Designing a minibinder against RuvA

A protein surface that mixes nonpolar side chains with charged ones poses a chemical problem: a binder must cover the greasy parts without stranding charges away from water. The target here presents such a surface. It is the Holliday junction branch migration complex subunit RuvA from Petrotoga mobilis, and its partner is a helical minibinder of 71 residues. All structures and outcomes below are computed predictions, and real binding may differ.

Target sequence: MIRKINATIEDFEDEKVLIKIGVLTLEAYPSLNVIRYFKKGDQYEFFASLEISEWNTSLYIFKDKIERDVFESLKKVSKIGPRIASKILRKTDAEEFIQMINSQDTALLSSLPGIGKKTAERLISELSNSFSAYSTGADTQSYGNNNLKEAIEALETLGFQRYEIMKVIGQLDLEDLKTEEIIKECLTRL

Starting binder: SRIDEILSELAEILKEFERNPKDEKIISRLIKGFIFLLRYRKRFPKRPTRRFRRLLRRYIRVFQRIYFPHQ

Predicted structure:
């Protein structure tokens, strides 16, 4: 299959991008980071997936390998084909999506377009193993970097000062705590 | 809509707290609801409706009453 494409962006249209490779202009479905960071007229190396079925052929392009890897995992979930997987990753950052899966955030997943509660539960069930590598000990050893950051932001929203929060956090054993557990522990001490 | 259903559920948790404010299980559910509201606002900054923002303010005020009584 096609794994990478070196091409020039000719134009962005609605949900598609036109890319030029030599004499060919191809349409492709871009990831969020292609839309955010790549510019019309410039040449880039894209990660890619060419999806071929009896009924259609579609090209999907990504800025980062993680976006394509999440796409490949998503499209294998029952009732989530390449088109829905691309739509999810055009609206949602791939790393944030991984964190929704790894934190089993069914409520936030089910708020995404085209994803109901049962689909969110299936996504968690089918993708948790595939995505565990992205949340290895580095994220855990950094106090689940997203969980602590979320907890600090939540406490600041309630009106606590950052120096107050950091003083209490420095006294906590944060190993394996979820965001809500960190908030609860802080609230008992603030 | 899906978000409207979730907002209705979160509003019921607030009503449950007002009827039984000493129940620690309700406090834990309030914390989870608060986190959802903050995550949703962060992820979709242009989608929060007036209803959403009202509910978020109610959650903030409840936590402030519980944990800032001397402020």
């Amino acid at each position: 299959m096609i794994r990478k494409i070196n091409a020039t962006i000719e134009d962005f249209e609605d949900e598609k991008v036109l890319i030029k490779i030599g004499v060919l202009t191809l349409e492709a479905y871009p990831s969020l980071n292609v839309i955010r960071y790549f510019k019309k007229g410039d040449q880039y190396e894209f990660f890619a997936s060419l999806e071929i079925s009896e009924w259609n052929t579609s090209l999907y392009i990504f800025k980062d390998k993680i976006e394509r890897d999440v796409f490949e995992s998503l499209k294998k979930v029952s009732k989530i084909g390449p088109r829905i997987a691309s739509k999810i990753l055009r609206k949602t950052d791939a790393e944030e999506f991984i964190q929704m899966i790894n934190s089993q955030d069914t409520a936030l997943l089910s708020s995404l377009p085209g994803i109901g509660k049962k689909t969110a539960e299936r996504l968690i069930s089918e993708l948790s193993n595939s995505f565990s590598a992205y949340s290895t000990g580095a994220d855990t050893q950094s106090y689940g970097n997203n969980n602590l950051k979320e907890a600090i932001e939540a406490l600041e929203t309630l009106g606590f000062q950052r120096y107050e929060i950091m003083k209490v956090i420095g006294q906590l054993d944060l190993e394996d705590l979820k965001t809500e557990e960190i908030i609860k522990e802080c609230l008992t001490r603030l | 809509s899906r978000i409207d259903e979730i907002l209705s559920e979160l509003a019921e948790i607030l009503k449950e707290f007002e009827r039984n404010p000493k129940d620690e299980k309700i406090i834990s559910r309030l914390i989870k609801g608060f986190i959802f509201l903050l995550r949703y606002r962060k992820r979709f900054p242009k989608r929060p409706t007036r209803r959403f923002r009202r509910l978020l303010r109610r959650y903030i005020r409840v936590f402030q009453r519980i944990y800032f009584p001397h402020q």

At the start, the binder's second helix lays I31, F34, I35 and L38 across a target patch that includes A154, L158 and I183, while its third helix reaches target T157, L158 and L187. Each variant is made from, and compared with, the best design so far, called the incumbent.

Can the I35->V variant out-bind the starting design? Yes, it is predicted to, and it becomes the incumbent. In the second helix, isoleucine touches target T179, E180 and I183. Valine, one carbon smaller, keeps T179 and E180 but lets go of I183, and binder R39 gains a salt bridge to target E180. The trimmed side chain may allow that charge pair to form.

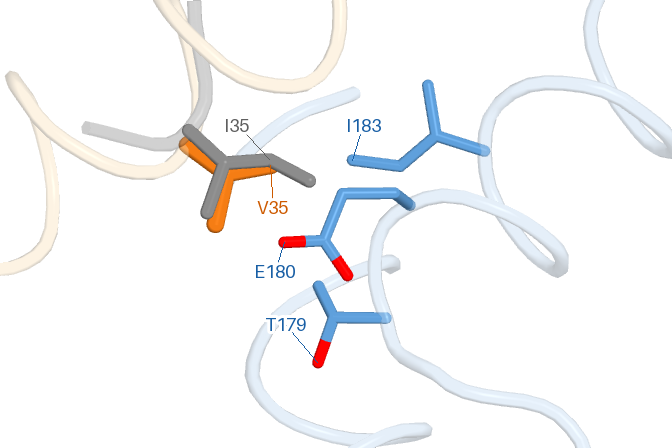
I35->V beside target T179, E180 and I183, with the old side chain gray, the new one orange and target residues blue. Here and below, any dashes link polar atoms that lie close in one sampled model; the text goes by what most predictions agree on, which may be fewer bonds.

With V35->L and R47->K, is predicted binding increased, decreased or unchanged? Essentially unchanged, so the incumbent stays. Leucine regains target I183, while lysine in the loop after the second helix gives up arginine's contact with target P113. The binder shifts, and its S28 loses a hydrogen bond to target K184. Gains and losses may cancel.

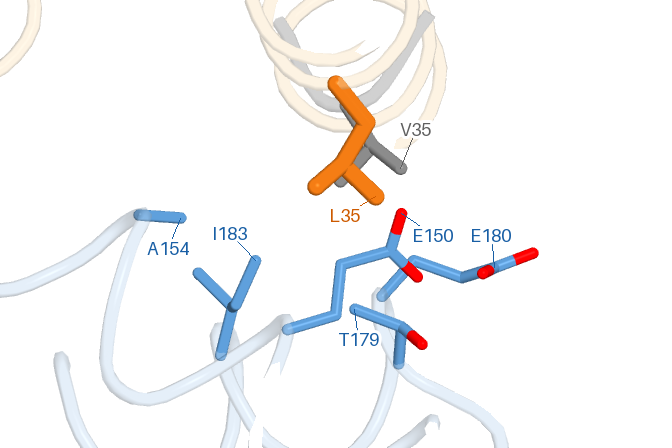
V35->L with target E150, A154, T179, E180 and I183.

Would the variant with E24->W and I31->W outcompete the incumbent? No, it is predicted to lose by a wide margin. In the incumbent's second helix, E24 forms a salt bridge with target K184, and I31 rests against target E180, I183 and K184. The variant cannot be placed reliably on the target. Removing a favorable charge while adding two bulky rings plausibly spoils the fit, though the blame cannot be divided.

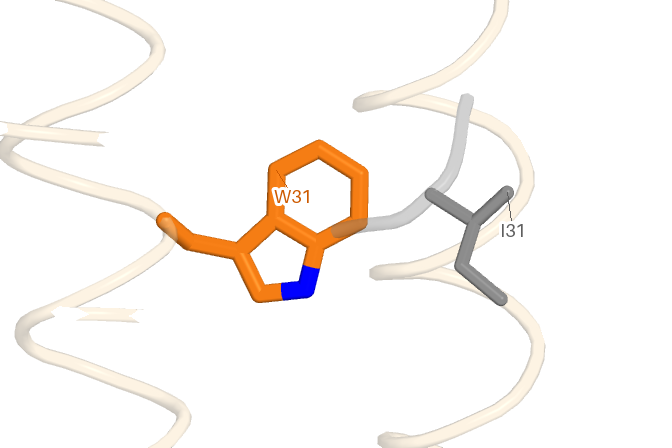
I31->W, with the old binder laid onto the new pose and no target residue near enough to draw.

Is the variant with R2->Y and F68->G a weaker or stronger partner? Apparently neither, in the prediction. Tyrosine in the first helix loses arginine's contact with target S110. In the binder's tail, F68 lies on target G159 and F160, whereas glycine only grazes F160. The pose moves and binder P69 takes up those contacts, perhaps compensating. Neither mutation is kept.

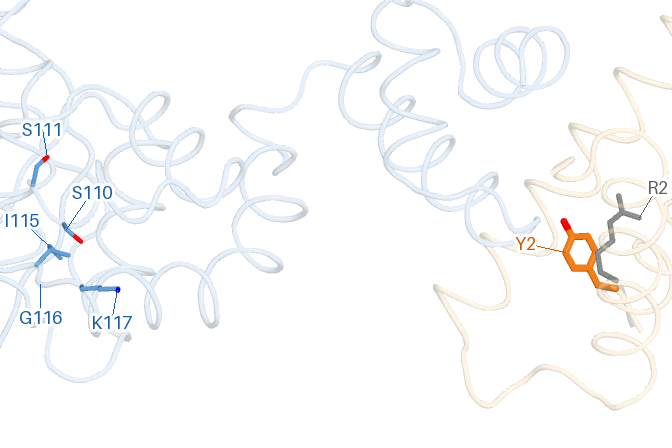
R2->Y with target S110, S111, I115, G116 and K117.

Can the variant with R2->E and I31->W out-bind the incumbent? No, its predicted binding falls short. Glutamate only brushes the target stretch around S110, where arginine made contact. Tryptophan keeps target I183 and K184 and reaches L158 and L187, but leaves E180. The salt bridges from binder E24 to target K184 and from binder R39 to target E180 disappear, suggesting that extra nonpolar contact does not repay the disturbed charge pairs.

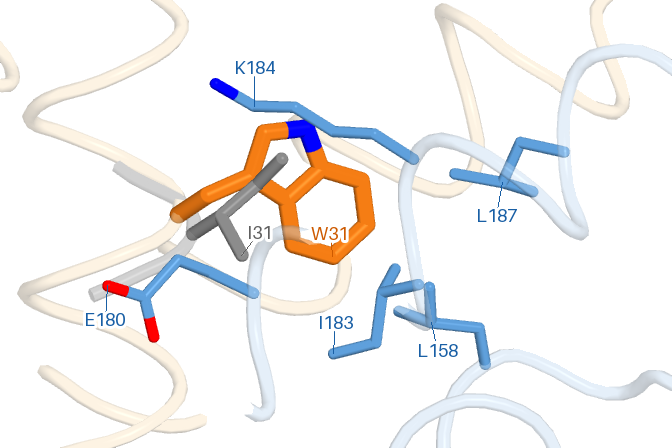
I31->W with target L158, E180, I183, K184 and L187.

Do R2->L and R47->E leave modelled binding increased, decreased or unchanged? Decreased. Leucine loses the contact with target S110, and glutamate trades target P113 for a faint touch on K39. The binder repositions, its F36 leaving target A107 and L108 and its R39 losing a salt bridge to target D105. Reversing the loop's charge may drive this, but it is not tested alone.

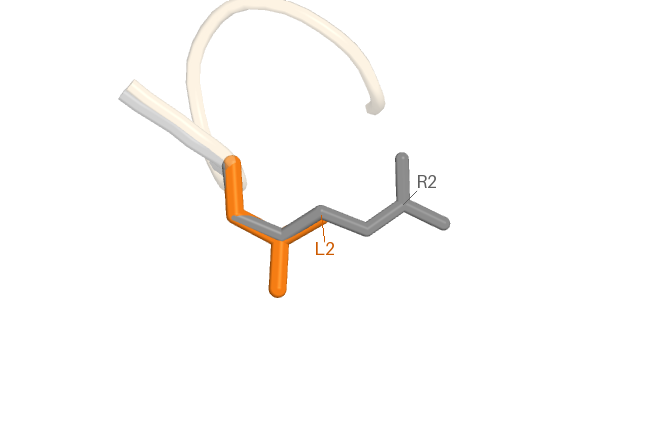
R2->L, with the old binder laid onto the new pose and no target residue near enough to draw.

Would the variant with F36->L and R47->Y outcompete the incumbent? No, it would be expected to lose. In the second helix, leucine retains phenylalanine's contact with target L108 but not A107. Tyrosine leaves target P113 and skims K91. Binder E24 and R39 also lose salt bridges, so the cost may lie partly away from the mutated positions.

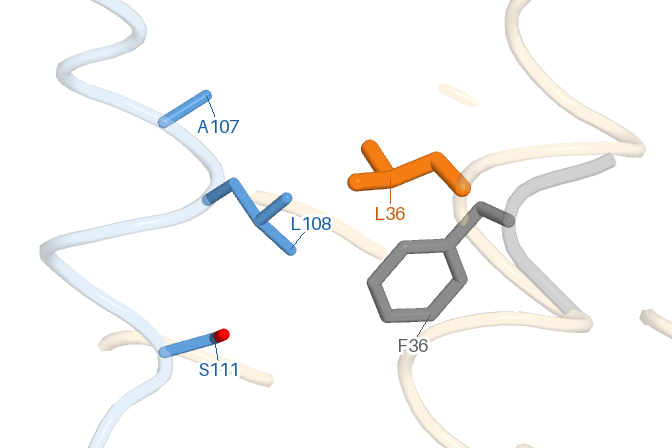
F36->L with target A107, L108 and S111.

Is the variant with R2->Y and F34->L a weaker or stronger partner? Neither, as modelled, and the incumbent stands. Position 2 moves from target S110 to T136 and G137 as the pose changes. Phenylalanine at 34 spans target A154, T157 and L158, while the smaller leucine holds only L158. New contacts elsewhere, including a hydrogen bond from binder R39 to target Q141, may offset the loss.

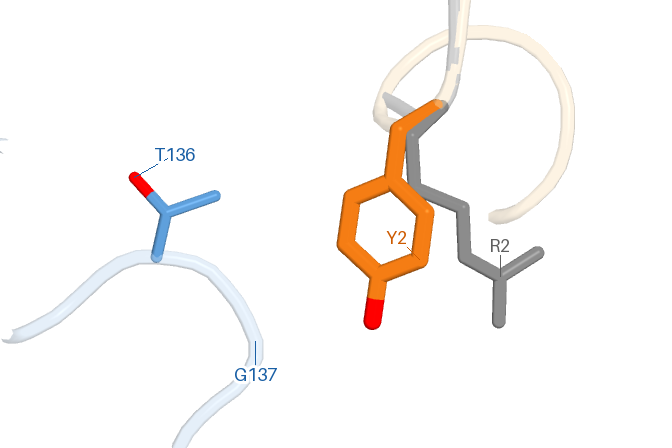
R2->Y with target T136 and G137, the old binder laid onto the new pose.

Can the variant with K32->A and P69->I out-bind the incumbent? Yes, by prediction it can, and both mutations are carried forward. In the second helix, lysine leans on target E180, which alanine hardly reaches. In the tail, proline has no lasting contact, but isoleucine settles against target L158, G159 and F160, as binder F68 leaves F160. A branched hydrocarbon suits this nonpolar edge and may explain the gain, although alanine could contribute too.

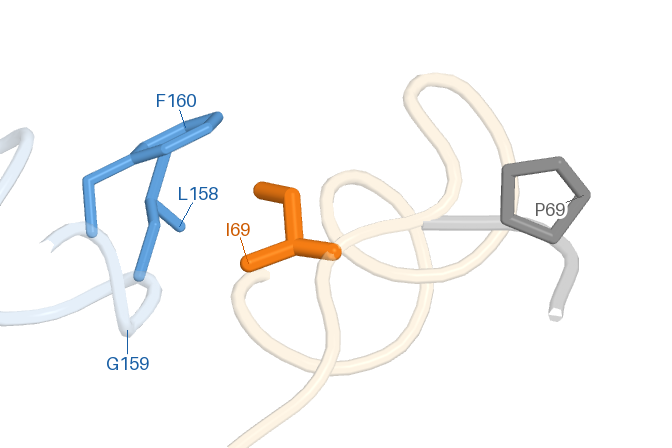
P69->I with target L158, G159 and F160, the old binder laid onto the new pose.

With A11->E and F63->L, is computed binding increased, decreased or unchanged? Increased, making this variant the incumbent. Position 11, in the first helix, has no persistent target contact before or after. In the third helix, leucine keeps phenylalanine's contact with target L158 but drops L187, and binder I60 loses its contact with L158. The contacts do not explain this improvement.

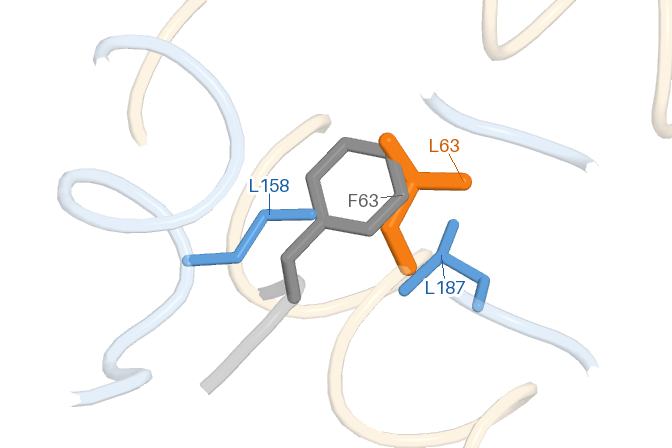
F63->L with target L158 and L187.

Would the variant with R2->Q and Y40->H outcompete the incumbent? Plausibly not; they are predicted to be evenly matched, so the incumbent remains. Glutamine loses arginine's hydrogen bond to target S110, and histidine in the second helix loses tyrosine's glancing contact with target S111. The binder shifts, and its R43 forms a hydrogen bond to target Y37. The lost contacts seem replaceable.

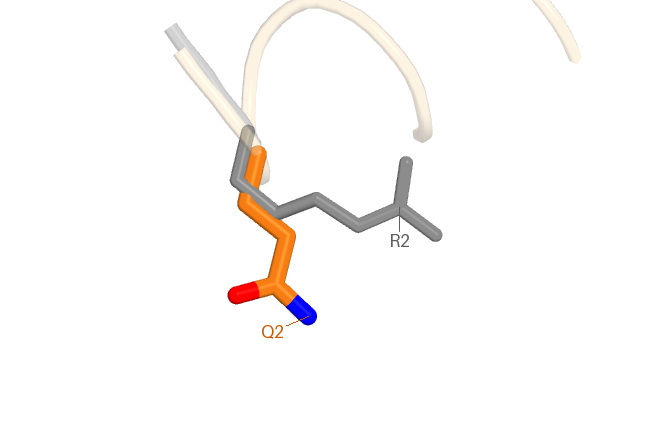
R2->Q, with the old binder laid onto the new pose and no target residue near enough to draw.

Is the variant with V35->N and L38->W a weaker or stronger partner? Far weaker, the prediction suggests. In the incumbent, V35 sits against target T179 and E180, and L38 against target A154. No dependable arrangement emerges for the variant. Asparagine may bury an unsatisfied polar group, and tryptophan may be too large to fit over the alanine; either or both could be responsible.

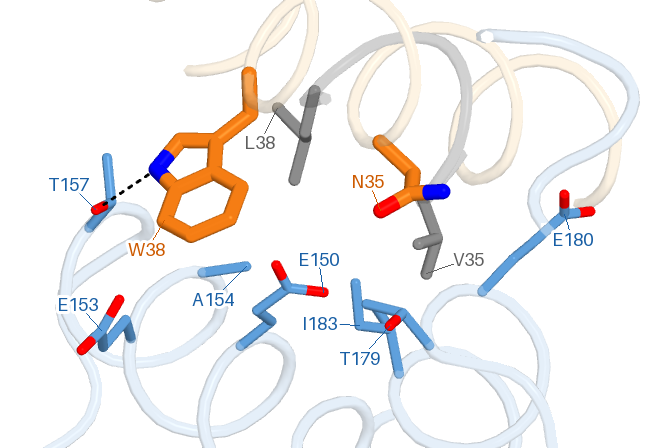
L38->W and V35->N with target E150, E153, A154, T157, T179, E180 and I183.

Can the variant with S28->D and R29->K out-bind the incumbent? Yes, by a slight predicted margin, and both mutations are kept. Both lie in the second helix. Serine's hydrogen bond to target K184 becomes a salt bridge from aspartate, while position 29 has no stable target contact with either side chain. The new charge pair is the likelier cause, though it is not isolated.

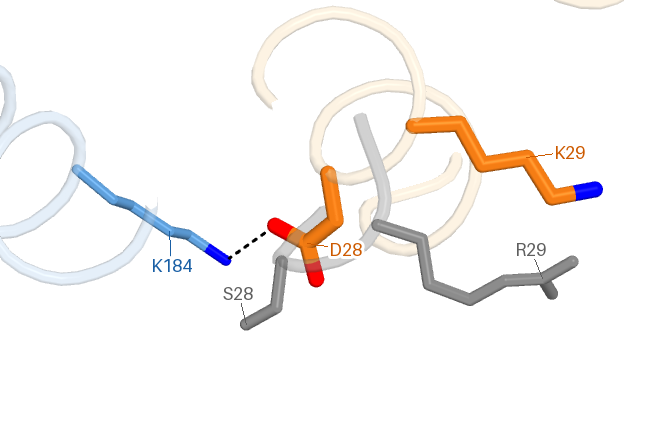
S28->D and R29->K with target K184.

Do R2->Y and F36->L leave predicted binding increased, decreased or unchanged? About unchanged, and neither is adopted. In this incumbent, neither R2 nor F36 holds the target steadily. Tyrosine merely grazes target D105, and leucine gains no contact. Although the pose moves, there seems to be little at these positions to lose.

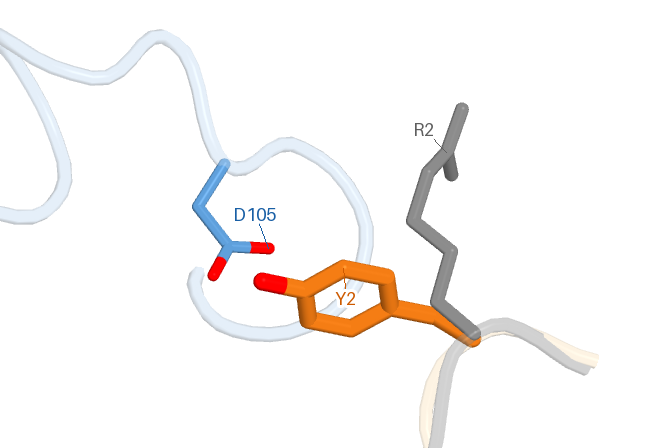
R2->Y with target D105, the old binder laid onto the new pose.

Would R2->Y and F34->L, applied to the present incumbent, outcompete it? Plausibly not; the two look level in the prediction, and the incumbent stays. Tyrosine meets target A107 and S110, where arginine has no firm contact. Leucine again keeps target L158 but releases A154 and T157. Binder L38 picks up T157, which may help cover for the missing ring.

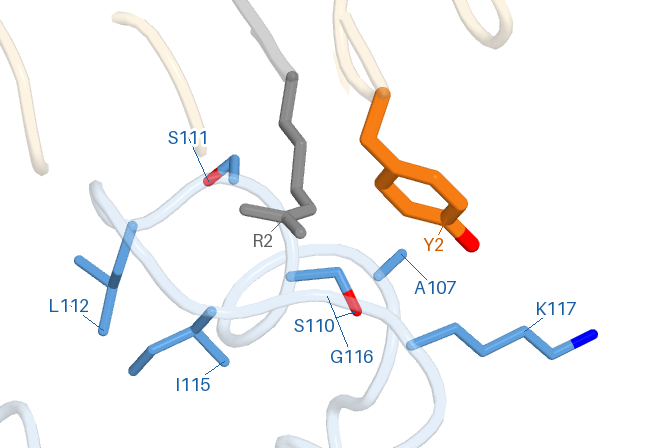
R2->Y with target residues including A107, S110, S111 and L112.

The best design overall carries A11->E, S28->D, R29->K, K32->A, I35->V, F63->L and P69->I. It is predicted to bind far better than the start, with a confidently modelled interface.

Final binder: SRIDEILSELEEILKEFERNPKDEKIIDKLIAGFVFLLRYRKRFPKRPTRRFRRLLRRYIRVLQRIYFIHQ

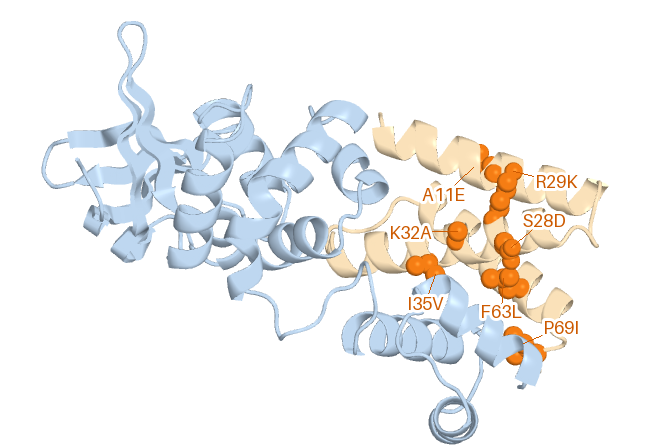
The final complex, with the target pale blue, the binder pale orange and side chains that differ from the start as orange spheres.

The predictions favor a nonpolar center built from binder I31, F34, V35 and L38, covering target A154, T157, L158, T179, E180 and I183. Position 35 does better with valine than isoleucine, and leucine appears tolerated at 34 and 35. Binder I60, L63 and Y67 extend this surface, Q64 forms a hydrogen bond to the backbone of target L158, and a nonpolar side chain at 69 reaches target L158 and F160.

Around that center, they favor complementary charges: acidic side chains at binder 24 and 28 for target K184, and basic ones at binder 39 and 42 for target E150 and E153. Binder position 2 appears to matter little. The predictions argue against tryptophan at 31, against asparagine at 35 combined with tryptophan at 38, and for caution with changes that cost the surrounding salt bridges.